Student: The target is a sensor of ECF-type sigma factor from Lewinellaceae.

Target sequence: MKKWMIMLVCLFGATLAQAQFFDDPEPAESQGPIMERVRAQRIAFITDQMKLTPSESERFWPVMREFENKEAAVRKKYRLTRRIDDLTDAEAEEALNNRLKMEEELLTLKREYAGKLLDVLPGRKLILYHKADLEFKRMILERAGQLRRNNRNGFKNN

Starting binder: MDLIDLAQRVLRYAEEKGISEDDRVFLIYVVYAAVTAREEDGDDDDDDFDEVEDEVMDLIDALA

In silico complex, binder last:
Amino acid sequence: MKKWMIMLVCLFGATLAQAQFFDDPEPAESQGPIMERVRAQRIAFITDQMKLTPSESERFWPVMREFENKEAAVRKKYRLTRRIDDLTDAEAEEALNNRLKMEEELLTLKREYAGKLLDVLPGRKLILYHKADLEFKRMILERAGQLRRNNRNGFKNN
Amino acid sequence: MDLIDLAQRVLRYAEEKGISEDDRVFLIYVVYAAVTAREEDGDDDDDDFDEVEDEVMDLIDALA
């Protein structure tokens, strides 16, 4: 009953930030050499974690980038531009309804791209994408937390 | 403010503080990870970007 829902969640945990940093088509001068390194390093890490061959990587990333760009556009369309603490009850109800509309559009998009991605990779490799991206983020946040602890309270290395 | 604007602010401040190129790359990953964690929690507003900016600027000050 939920097999395809579980696959969609495992495959498509993408966010607006992910698309903006890694698959946004904005002009290169606004992003510079640092952003090129950031993009390349994430792609390399995830490609390795998914165990993609060079041929598989070349077919996968263009499709995944297209999906992530479209996902970001949907999220941007429904982005709340006010602080949650500043909303009236009526405004909060409208925001909840808009979130539901966003989720409906995202699910439709995820179903479309699940089909496209399964045309270029076996499902066993695709399911690894979300786990690889979570591991990448977890490693970054752990290092940032260690740096903050070391500077705030004197050094205690775990 | 959008995520690219935040990243540019972080890079500009880090460069002003003399942060190495490798640490500037790391800082952008921190921005990415912190924003996406808040988006996944369903708290997707401009207040999140201000919170992330404050946290990363504190980290830059600590690295400098």

Tutor: Every structure and binding outcome here is computed rather than measured.

Student: How do T to Q at position 36 and D to W at position 47 alter the binder's interaction with the target?

Tutor: The predicted interaction is diminished. Binder T36 originally rests against target T15 and A17, while D47 grazes target R83. The mutant has no reliable modelled placement, so the cause is unclear. The starting binder remains our reference until something improves on it.

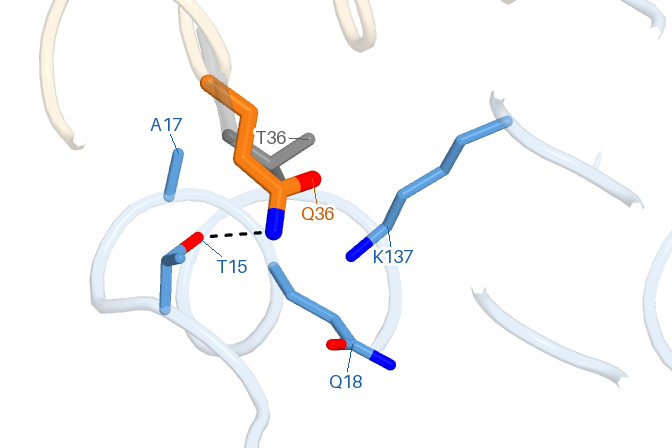
T to Q at position 36 near target T15 and A17, with old side chains gray, new ones orange and target residues blue. Here and below, any dashes link polar atoms that lie close in one sampled model; the text counts only contacts that most of the models share.

Student: Are L to E at position 3 and D to Q at position 47 bad news?

Tutor: No, the predicted news is neutral. Binder position 3 loses target A17 and Q20 but forms a salt bridge with R79, and Q47 hydrogen-bonds to target R83. Gains and losses may cancel.

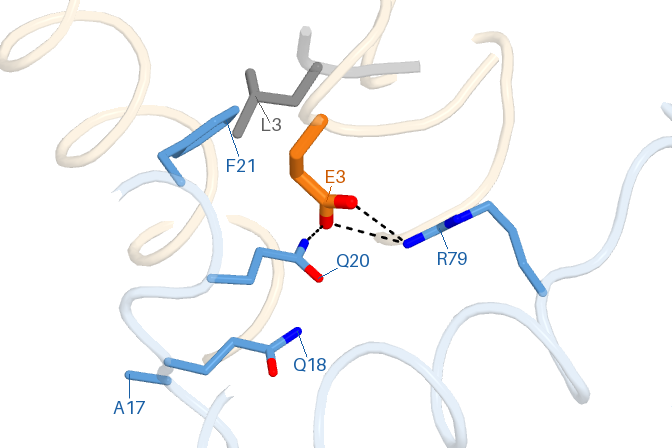
L to E at position 3, with target A17, Q20, F21 and R79.

Student: Do V to M at position 25 and D to Y at position 47 help or hurt?

Tutor: Neither, by prediction. The longer methionine reaches beyond target I34 and R37 to V38 and Q41, and the tyrosine lies against target R83. Extra contact does not guarantee improvement.

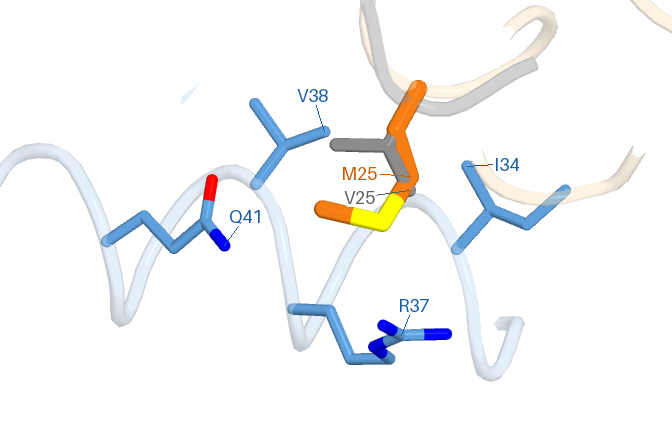
V to M at position 25, with target I34, R37, V38 and Q41.

Student: What affinity change is expected from L to F at position 3, L to Y at position 11 and F to H at position 26?

Tutor: A decrease, with no trustworthy docked structure. All three original residues make hydrophobic contacts, F26 with target I140, R143, A144 and L147. Polar histidine may suit that patch poorly, but any of these substitutions could be responsible.

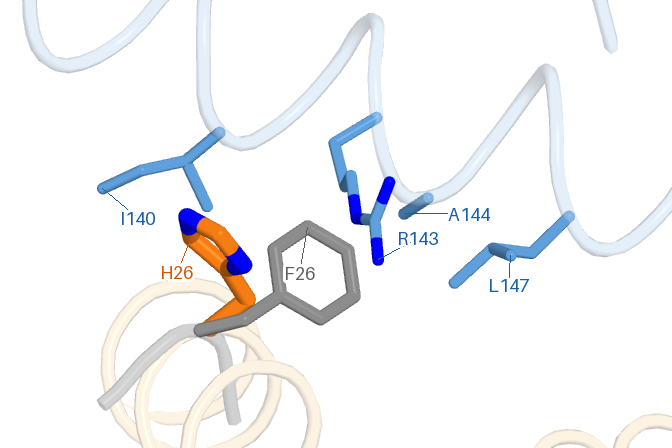
F to H at position 26, with target I140, R143, A144 and L147.

Student: With G to W at position 42 and L to Q at position 59, does the mutant bind more tightly than the reference?

Tutor: No, less tightly in the prediction, and its placement is uncertain. Binder L59 normally covers target A144 and L147, which glutamine may do poorly. Replacing the flexible loop glycine, near target R99, could also matter.

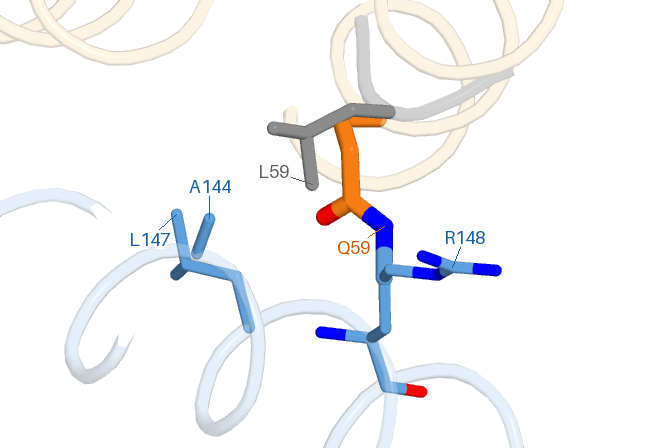
L to Q at position 59, with target A144, L147 and R148.

Student: Do Y to L at position 29 and E to Y at position 55 undermine what the reference does well?

Tutor: No, they build on it with a large predicted gain, making this the new reference. In the binder's second helix, L29 gives up the tyrosine's hydrogen bonds but keeps hydrophobic contact with target V38, F136 and I140. In the third, Y55 lies against target A144 and R148, where glutamate hardly reached R148. Binder D58 also gains a salt bridge to that arginine. Better nonpolar fit is plausible, though neither substitution is isolated.

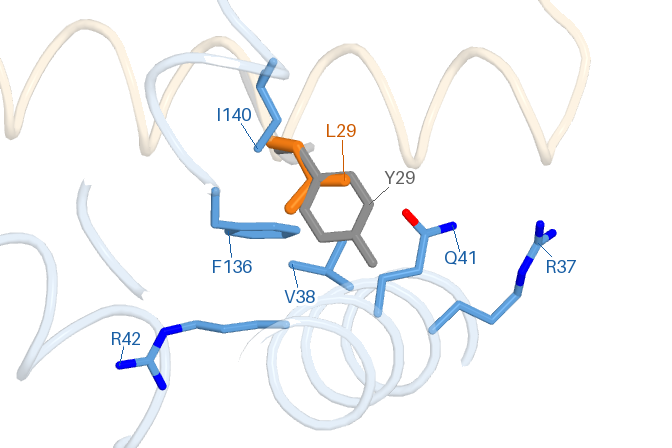
Y to L at position 29, with target V38, Q41, F136 and I140.

Student: How do R to L at position 24, A to S at position 33 and L to A at position 63 alter the interaction?

Tutor: It is predicted to weaken. Binder L24 gains packing on target I34, and S33 keeps target K137, I140 and L141. A63 trades target L147 for F155, so losing leucine's coverage is one possible cost.

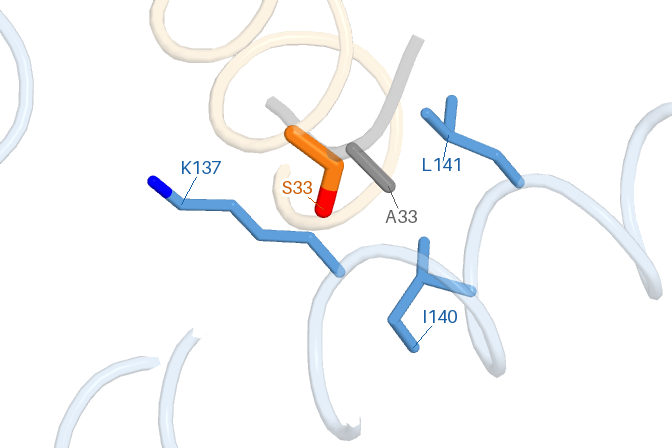
A to S at position 33, with target K137, I140 and L141.

Student: Are R to G at position 24 and F to L at position 26 bad news?

Tutor: Yes, predicted binding suffers badly. Binder position 26 keeps target R143 and gains I140, but loses A144 and L147, perhaps because leucine cannot span what the ring does. R24 has little contact to lose, although glycine can destabilize a helix.

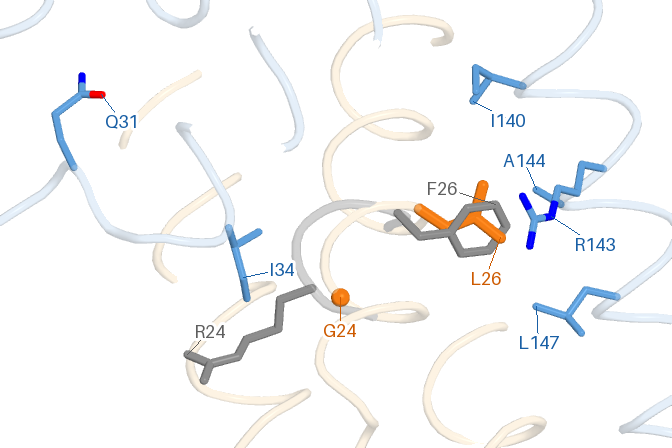
F to L at position 26 and R to G at position 24, with target I34, I140, A144 and L147.

Student: Do V to I at position 30 and A to S at position 33 help or hurt?

Tutor: Neither, in the model. Binder I30 still meets target I140 and A144, and S33 keeps alanine's partners. Serine seems tolerable, which points toward the other substitutions in the earlier serine mutant.

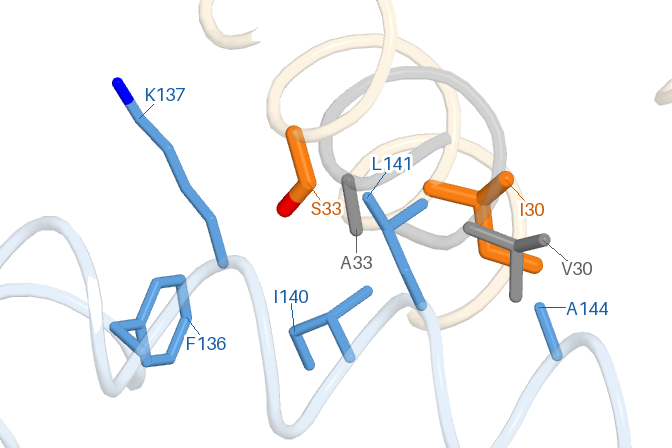
V to I at position 30 and A to S at position 33, with target K137, I140, L141 and A144.

Student: What is expected from F to R at position 49 and A to I at position 62?

Tutor: An increase in predicted affinity, and a new reference. The larger I62 adds target R148 to alanine's contact with N151. Binder F49 has no lasting contact, and R49 approaches the like-charged target R79, so the isoleucine offers the easier, though unproven, explanation.

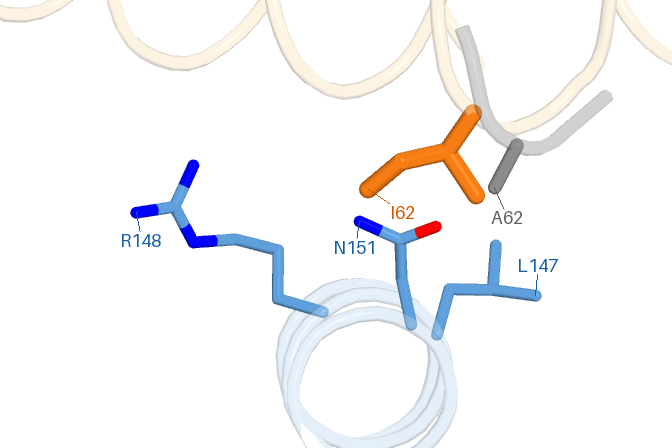
A to I at position 62, with target L147, R148 and N151.

Student: Is binding tighter with V to Q at position 25, V to M at position 30 and D to W at position 44?

Tutor: No, it is predicted to be far weaker. Binder Q25 hydrogen-bonds to target R37 and Q41 but loses I34, while M30 keeps valine's partners. W44 reaches target I84, L96 and R99, abandoning a salt bridge to R79. Binder D22 also loses its bridge to target R37. The new contacts apparently cannot compensate.

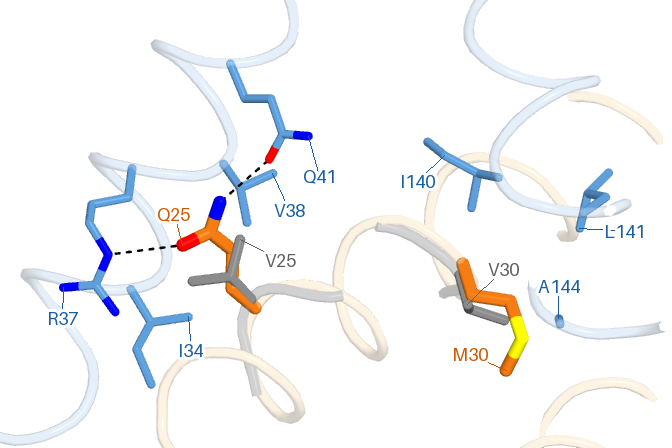
V to Q at position 25 and V to M at position 30, with target I34, R37, Q41 and I140.

Student: Do V to L at position 31, Y to R at position 32 and L to F at position 59 undermine the reference?

Tutor: Yes, predicted binding drops. Binder Y32 hydrogen-bonds to target Q18, R42 and D133 and packs widely. Arginine loses most of this and puts positive charge beside target R42, a likely penalty. Binder L31 also loses target F21, while F59 adds L147.

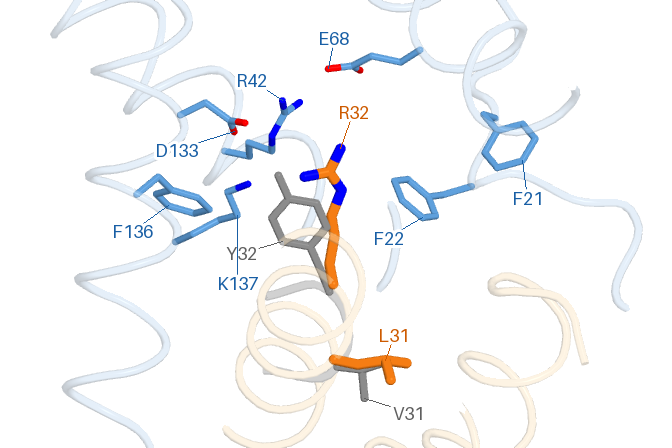
Y to R at position 32 and V to L at position 31, with target F21, R42 and D133.

Student: How do A to W at position 33 and R to Y at position 49 alter the interaction?

Tutor: It is greatly diminished in the prediction. Despite its size, binder W33 loses target I140, and neighbouring Y32 loses target R42, suggesting crowding. Y49 makes no lasting contact, and removing the like-charge pairing brings no rescue.

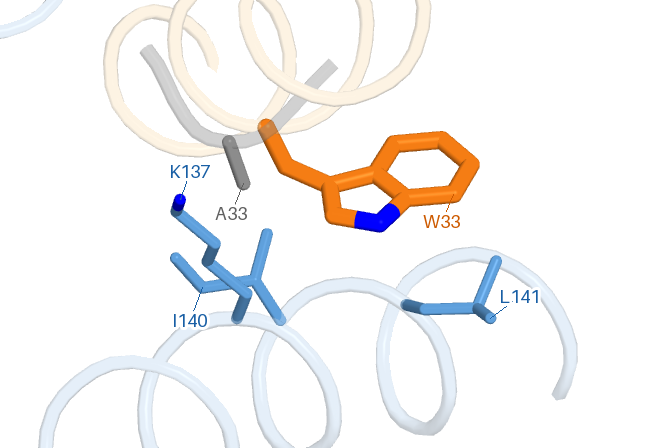
A to W at position 33, with target K137, I140 and L141.

Student: Are F to L at position 26 and L to E at position 59 bad news?

Tutor: Yes, predicted binding falls sharply. E59 forms a salt bridge with target R148, but binder positions 26, 30 and 59 all lose target A144. Both mutants carrying L26 fare very poorly, suggesting the ring matters, though it never changes alone.

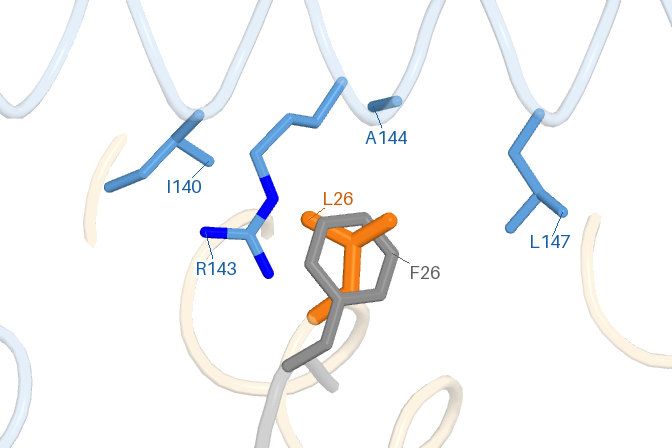
F to L at position 26, with target I140, R143, A144 and L147.

Student: Do A to L at position 37, D to N at position 45 and D to E at position 46 help or hurt?

Tutor: They help predicted binding, so this becomes the reference. Binder L37 reaches target K137, and N45 adds target L80 to I84. The longer E46 keeps the salt bridge to target R79 while lying along T81, R82 and R83, and binder D50 gains a bridge to R83. Acids plausibly suit this arginine-rich loop, but the credit cannot be divided.

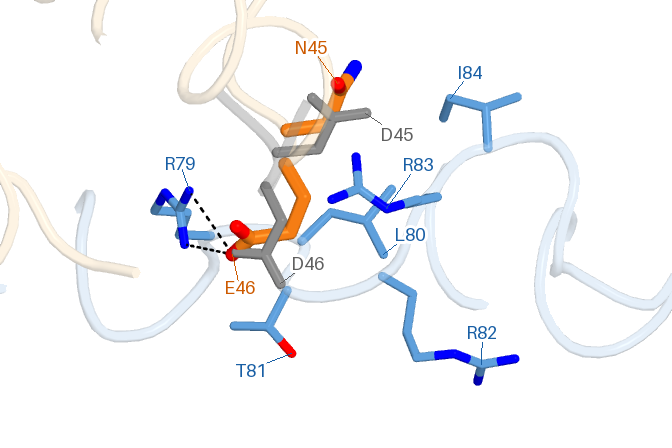
D to N at position 45 and D to E at position 46, with target R79 through I84.

Student: What is expected from E to S at position 46 and Y to V at position 55?

Tutor: A decrease in predicted affinity. Short, neutral S46 loses the bridge to target R79 and only skims the loop. V55 keeps target R148 but misses A144. Either loss of reach could explain it.

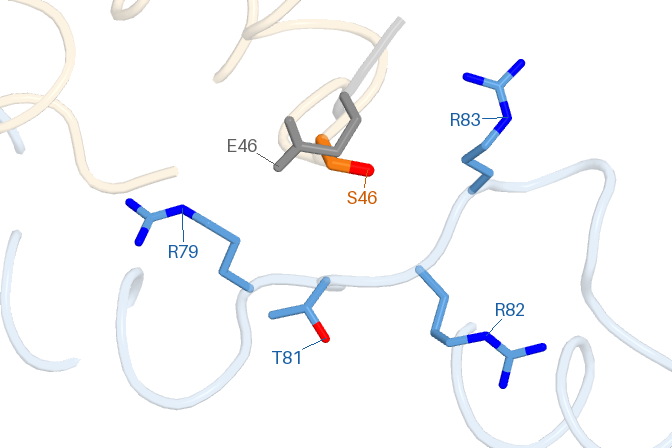
E to S at position 46, with target R79, T81, R82 and R83.

Student: Is binding tighter with E to Q at position 39 and M to E at position 57?

Tutor: No, predicted binding is about as tight. Binder position 39 trades contact with target R75 for a hydrogen bond to the backbone of A17. Position 57 has no stable target contact either way.

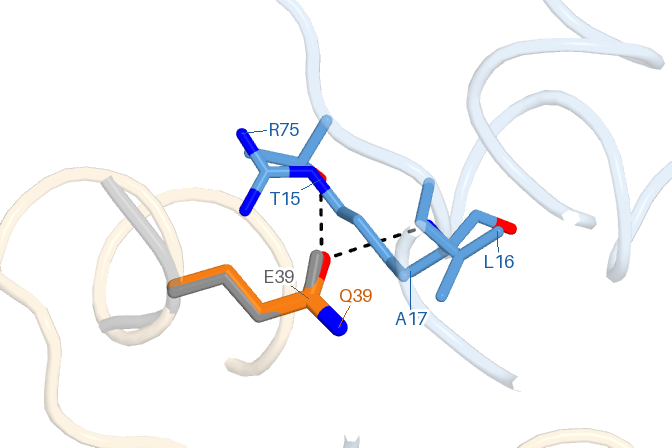
E to Q at position 39, with target A17 and R75.

Student: Do A to F at position 33 and D to L at position 47 undermine the reference?

Tutor: Yes, predicted binding falls steeply. F33 adds target F136, but the binder shifts, and its V30 loses target I140. As with tryptophan, crowding seems likely. L47 also forfeits the salt bridge that D47 now makes with target R83.

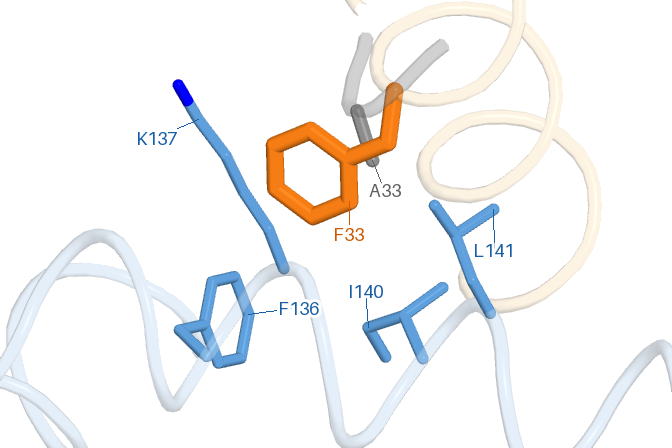
A to F at position 33, with target F136, K137, I140 and L141.

Student: How do E to Q at position 39 and D to E at position 58 alter the interaction?

Tutor: They leave the predicted interaction essentially unaltered. Binder Q39 still touches target R75, and E58 preserves the negative charge and the bridge to target R148.

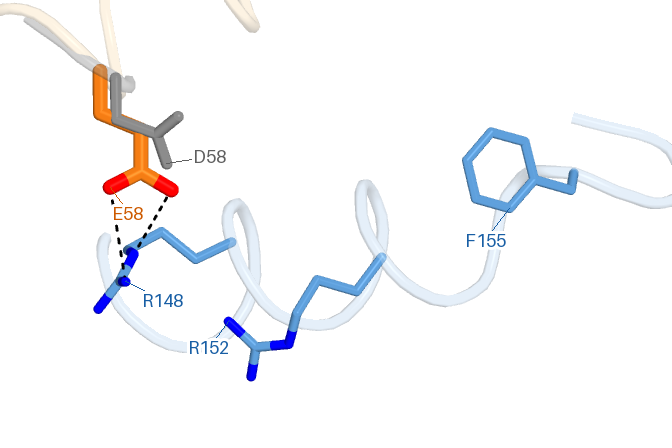
D to E at position 58, with target R148, R152 and F155.

Student: Which design is best overall?

Tutor: The current reference, predicted to bind far better than the start, with a confidently modelled interface. It carries forward L29, L37, N45, E46, R49, Y55 and I62.

Final binder: MDLIDLAQRVLRYAEEKGISEDDRVFLILVVYAAVTLREEDGDDNEDDRDEVEDYVMDLIDILA

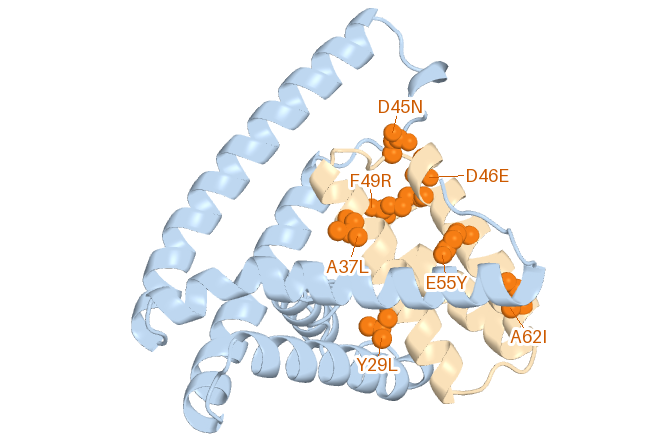
The final complex, with the target pale blue, the binder pale orange and changed side chains as orange spheres.

Student: What does this target want from a binder?

Tutor: The predictions favor a hydrophobic core with acidic edges, though these lessons come from combined substitutions. Binder V25, F26, L29 and V30 cover target I34, V38, F136, I140, A144 and L147. Y32 hydrogen-bonds to target R42, and position 33 is best kept small. Y55, L59, I62 and L63 extend the packing from target A144 to N151.

Around that core, the favored design pairs binder E21 and D22 with target R37, D44 and E46 with R79, D47 and D50 with R83, and D58 with R148. The predictions discourage large rings at binder position 33, arginine at 32, losing the phenylalanine at 26, polar residues at 59, and shortening the side chains at 46 and 55 together.